Student: The target is the ribonuclease P protein component from Coxiellaceae: MSSGFSKNYRIRTTTEFQNVYSGHQFFSGHYYLFYYQNNNFGYPRLGVVAGKKSLKKATTRSCVRRIVKENFRILKYCLPPLDIVFIAKAQSKKASKKVLHACVSQLFRRLITCKIRKTYAEI

The starting minibinder is: QSAEELEAFFVDELARFLEENAPGDAARRQRARRRFAELLERFQRLGGNMSEEEAARFMREFLRSLQ

Predicted starting complex, target first:
């Protein structure tokens, strides 16, 4: 029921990730860097990077990924059709789950209001 | 409450509404996002400032207009 839905929302291949990066549109937060680019799918997609060099513990990598995915799931219908890649910074290992949730939530909500204003602005 | 916190409240309310009312209707969701841009502009023209009660009423009226 939801599995096909989840697959459609994922950025999967190295080529797809590199395409997002090549657009050079990004925001930097204290715990995450994220890139974004318009896509032609009609719905938003998410990629999350939590590298072993930055985050050595698997439980930490799983935690930082889960926080981003949950915020995306909650907010996906407000997002315009963007490919979005979050990259967890090394500092995220020192933050509590509450702090990480607040950070990710703020970044998504800023992206939503920014892109909605830009997409529908009239001159 | 800061303007950013109030806008986050508006986003959260929109997300809930769309999941409940338009999960299978991409065109309706796109129209709602366009209308939401108008709401954000109105909020900015009001100075980005209102009480929590006023914000709740403001958002309730908006969501009703999407019905």

Where do they meet?

Tutor: The binder's first two helices and their connecting loop cover a mostly helical site. One part runs from target R73 to P80, and the other includes target R109, I112, T113, I116, R117 and Y120. All structures and binding effects here are computed, not measured, and may be mistaken.

Student: The first step is E to Q at position 19, where the binder's first helix rests against target Y77. Does the variant bind more or less avidly than the starting design?

Tutor: More avidly, by prediction, so it becomes the baseline. Q19 keeps Y77 and adds hydrogen bonds to the backbone of target R73 and I74. The neutral amide probably helps because it can donate to backbone carbonyls, which a charged glutamate cannot.

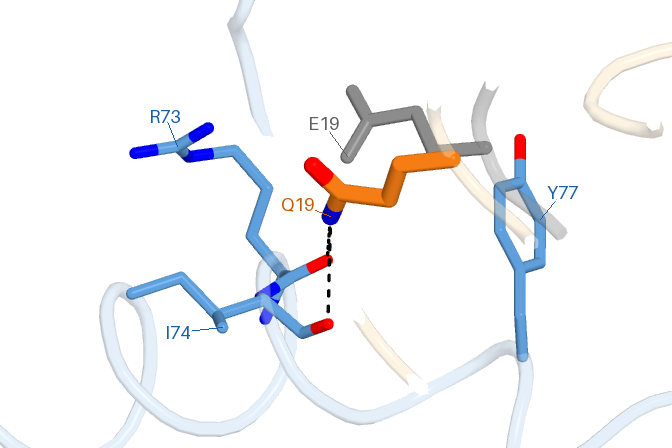
E to Q at position 19 near target R73, I74 and Y77, with the old side chain gray, the new one orange and target residues blue. Here and below, any dashes link polar atoms that lie close in one sampled model; only those that persist from model to model count as bonds in the text.

Student: L14, also in the first helix, touches target C78. Would L to F at position 14 bind better or worse?

Tutor: Neither; the prediction is about the same, and the baseline stands. F14 still meets C78, while binder L18 gains C78 and L40 gains target I116. Either hydrophobic side chain seems to fit.

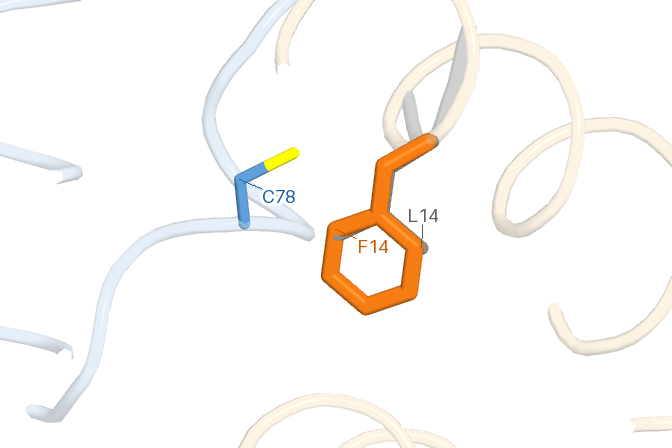
L to F at position 14, with target C78.

Student: L40, in the second helix, lies against target T113 and R117. Following L to R at position 40, how does the binder compare?

Tutor: It is predicted to bind far worse, with no dependable placement on the target. A positive charge beside R117 is a plausible cause.

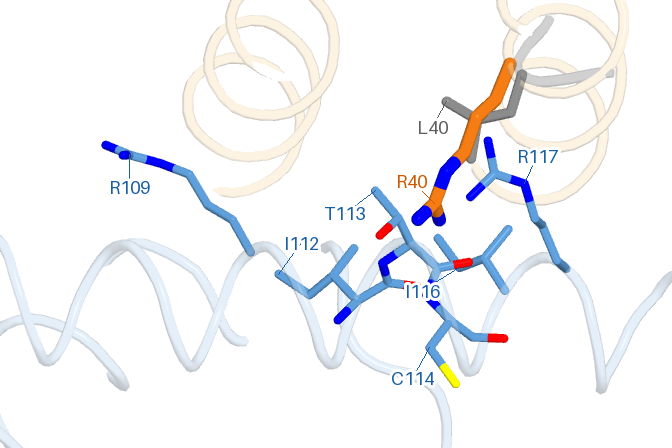
L to R at position 40, laid onto the baseline pose, with target residues including T113 and R117.

Student: R29, in the second helix, contacts target Y77. Is R to K at position 29 likely to hurt?

Tutor: Yes, the predicted harm is large. K29 still touches Y77, but binder P23 loses its backbone hydrogen bond to Y77, and R33 loses target Y120. Arginine's flat guanidinium may support this arrangement in a way that charge alone cannot.

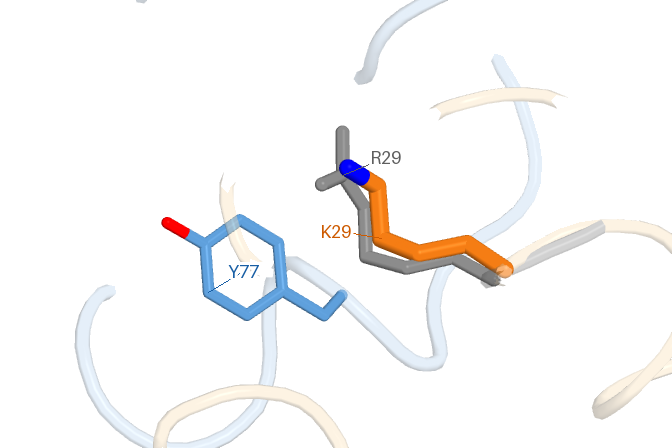
R to K at position 29, with target Y77.

Student: Neighboring Q30 only grazes target Y120. Would you expect Q to E at position 30 to help?

Tutor: Yes, it is predicted to help, and it joins the baseline. E30 lies against Y120 and hydrogen-bonds to it, probably because a carboxylate is a good acceptor for the tyrosine hydroxyl.

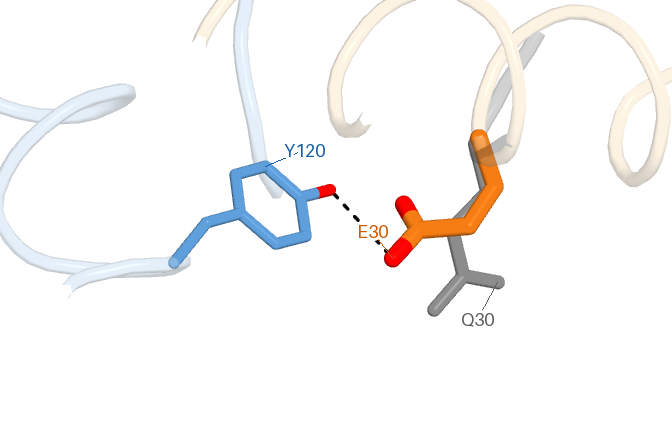
Q to E at position 30, with target Y120.

Student: Q19 bonds to the backbone of target R73 and I74 and touches Y77. With Q to L at position 19, is binding more or less avid?

Tutor: Much less avid, as modelled, and the binder's position becomes uncertain. Leucine cannot make those hydrogen bonds, which may matter in this version of the binder. We keep Q19.

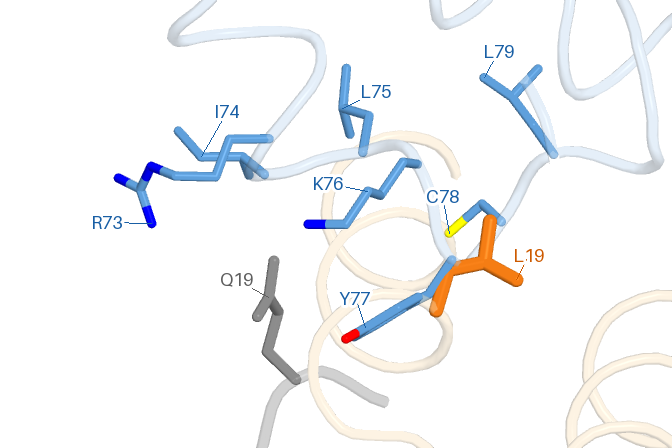
Q to L at position 19, laid onto the baseline pose, with target R73 through L79.

Student: P23, in the loop, touches target Y77 and bonds to it through its own backbone. Would P to A at position 23 be better or worse?

Tutor: Far worse in the prediction, which gives no reliable complex. Proline's rigidity may help this baseline's loop present itself to Y77.

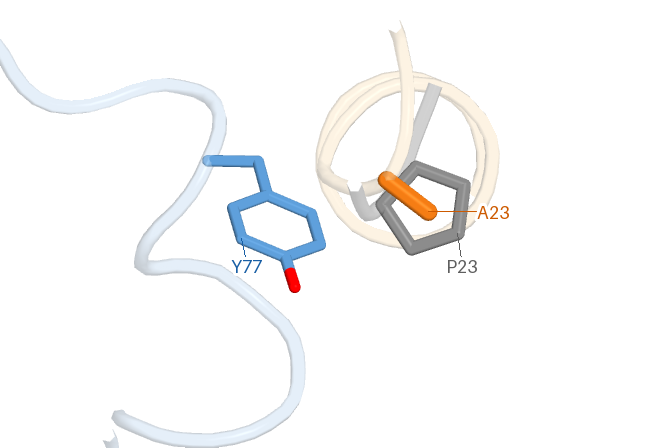
P to A at position 23, laid onto the baseline pose, with target Y77.

Student: R33, in the second helix, bonds to target Y77's backbone and touches C78, L79, I116 and Y120. How does R to L at position 33 compare?

Tutor: It is expected to bind worse. L33 retains only Y120, and binder Q19 and P23 lose their hydrogen bonds. Binder R29 now bonds to the backbone of Y77 and L79, and L18 reaches C78, apparently without compensating. Leucine probably lacks the reach and donor group needed.

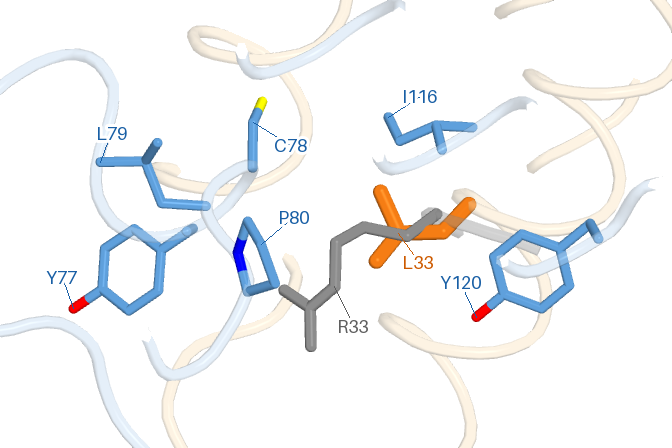
R to L at position 33, with target Y77 through P80, I116 and Y120.

Student: Is R to W at position 33, replacing those same arginine contacts, likely to hurt?

Tutor: Yes, predicted binding falls, so R33 stays. W33 keeps the backbone bond and the packing, and adds packing against target Y77 and P80, yet binder Q19 loses its hydrogen bonds. The rigid ring may shift the binder enough to spoil contacts elsewhere.

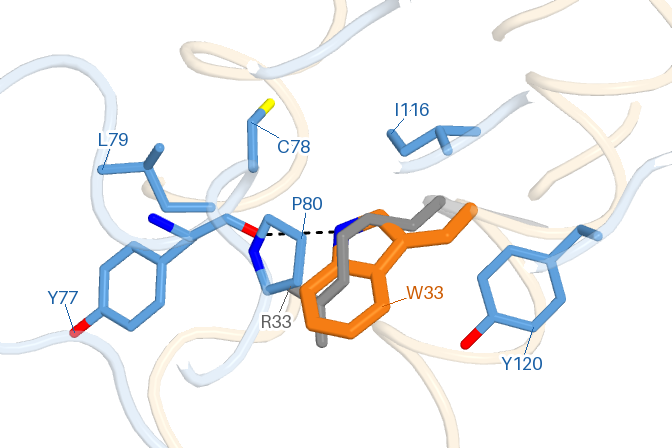
R to W at position 33, with target Y77 through P80, I116 and Y120.

Student: This step combines A to G at position 8, E to Q at position 13 and P to A at position 23. In the first helix, A8 touches target R109 and E13 has no steady partner, while P23 holds Y77. Should this help?

Tutor: No, predicted engagement seems unaffected, and the baseline stands. G8 only brushes R109, Q13 stays unengaged, and A23 leaves Y77 and grazes target M1. Binder L18 gains C78, while R33 loses L79. The contacts don't explain why A23 is tolerated here but not alone.

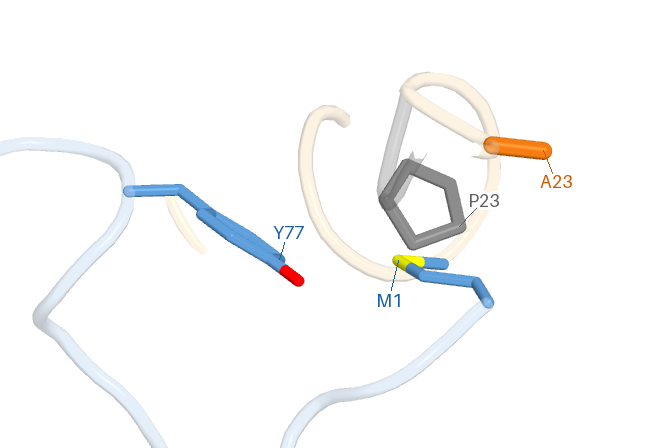
P to A at position 23, with target M1 and Y77.

Student: E41, in the second helix, has no consistent target contact. Does E to A at position 41 make binding more or less avid?

Tutor: About equally avid, by prediction, so it is not adopted. A41 has no steady partner either, which probably explains the indifference.

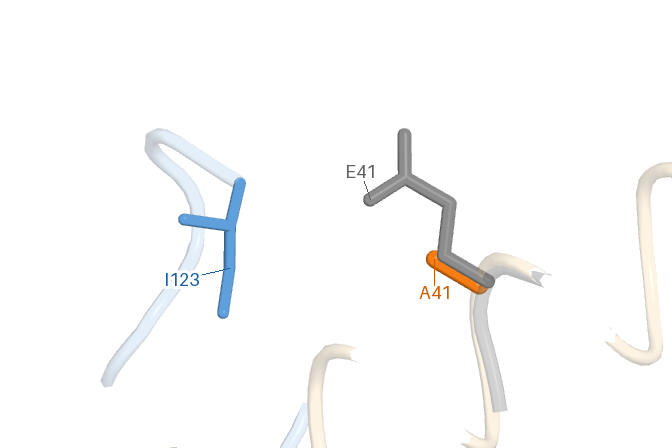
E to A at position 41, with target I123.

Student: Now take E to Q at position 7, V to E at position 11 and E to F at position 38. In the first helix, E7 forms a salt bridge with target R117 and V11 touches R109 and I112. E38, in the second, skims I123. Better or worse?

Tutor: Far worse as computed, with no trustworthy pose. Losing the salt bridge or putting a charge against I112 could be responsible, but no mutation can be singled out.

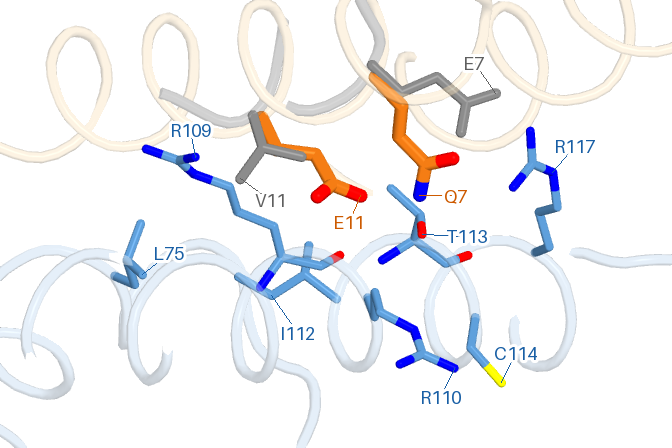
V to E at position 11 and E to Q at position 7, laid onto the baseline pose, with target residues including R109, I112 and R117.

Student: Next come A to G at position 8, L to F at position 14 and Q to L at position 19. A8 touches target R109, L14 touches C78, and Q19 has its backbone bonds and Y77. How does the binder compare?

Tutor: It is predicted to bind better, and all three enter the baseline. G8 barely reaches R109, F14 keeps C78, and L19 settles against I74 and Y77. Binder L18 gains C78, and L40 gains I116. Hydrophobic packing may replace the hydrogen bonds, but since F14 alone was neutral and L19 alone far worse in the predictions, the credit belongs to the combination.

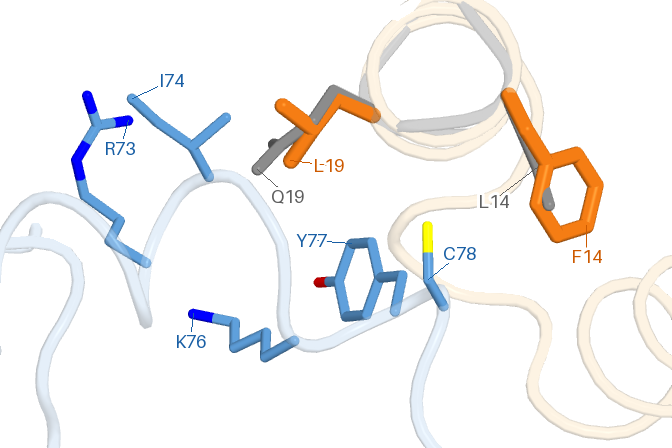
Q to L at position 19 and L to F at position 14, with target residues including I74, Y77 and C78.

Student: F14 sits against target C78. Is F to W at position 14 likely to hurt?

Tutor: Yes, severely in the prediction, and the docking becomes unreliable. A space that accepts leucine or phenylalanine may be too small for tryptophan.

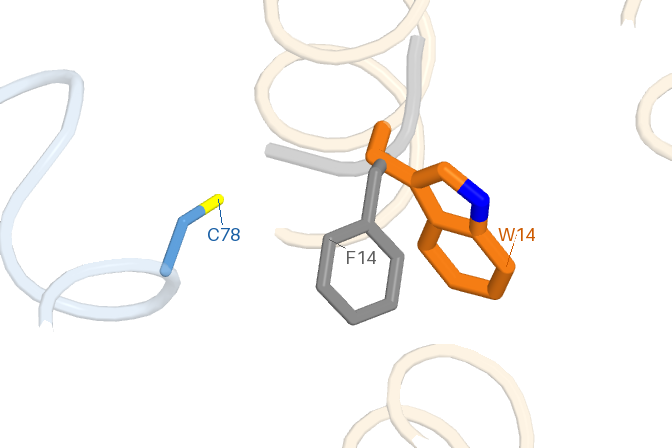
F to W at position 14, with target C78.

Student: P23 still touches and bonds to target Y77. Would you expect P to R at position 23 to help?

Tutor: No, it is expected to hinder engagement greatly, leaving no credible pose. As with alanine alone, the loop may lose a shape it needs, though the earlier combination suggests proline is not always required.

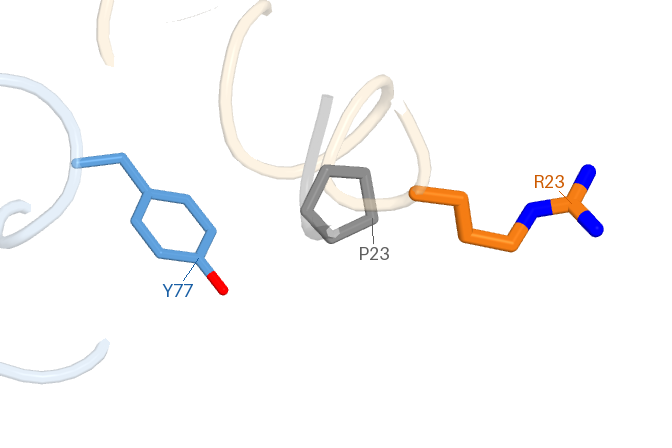
P to R at position 23, laid onto the baseline pose, with target Y77.

Student: And F to R at position 14, replacing the ring against target C78: more or less avid?

Tutor: Far less avid, by prediction, with the binder's placement in doubt. Arginine probably brings charge into a hydrophobic space. F14 stays.

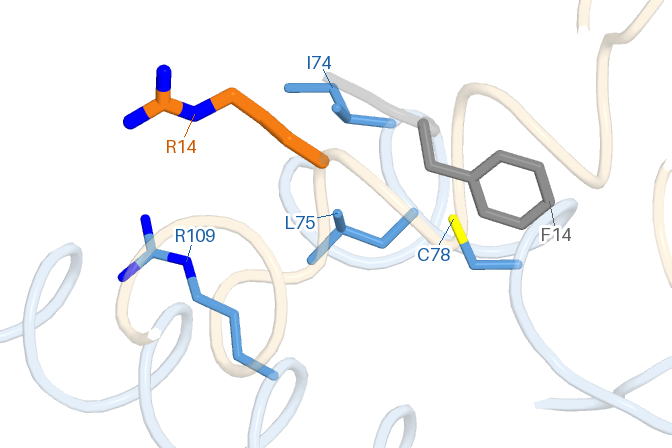
F to R at position 14, laid onto the baseline pose, with target I74, L75, C78 and R109.

Student: Which design is best overall?

Tutor: The one carrying G8, F14, L19 and E30, predicted to bind far better than the start, with a confidently modelled interface: QSAEELEGFFVDEFARFLLENAPGDAARRERARRRFAELLERFQRLGGNMSEEEAARFMREFLRSLQ

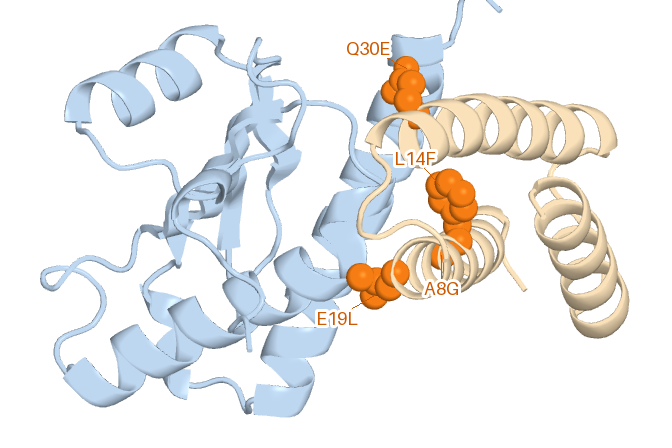
The final complex, with the target pale blue, the binder pale orange and side chains that differ from the start as orange spheres.

Student: So what does this target want from a binder?

Tutor: The predictions favor hydrophobic side chains against target I74, Y77 and C78: leucine or phenylalanine at binder position 14, L18, and leucine at 19 when G8 and F14 accompany it. Without them, glutamine is preferred at 19. They favor P23, R29 and R33 around target Y77, E30 bonding to Y120, and L40 against T113, I116 and R117. Binder E7 and D12 pair with target R117 and R109, and V11 covers I112, though none is tested alone.

They disfavor arginine at binder positions 14, 23 and 40, tryptophan at 14 or 33, leucine at 33, lysine at 29, and alanine at 23 on its own. Judge mutations in context, because one that is predicted to harm alone can belong to a better design.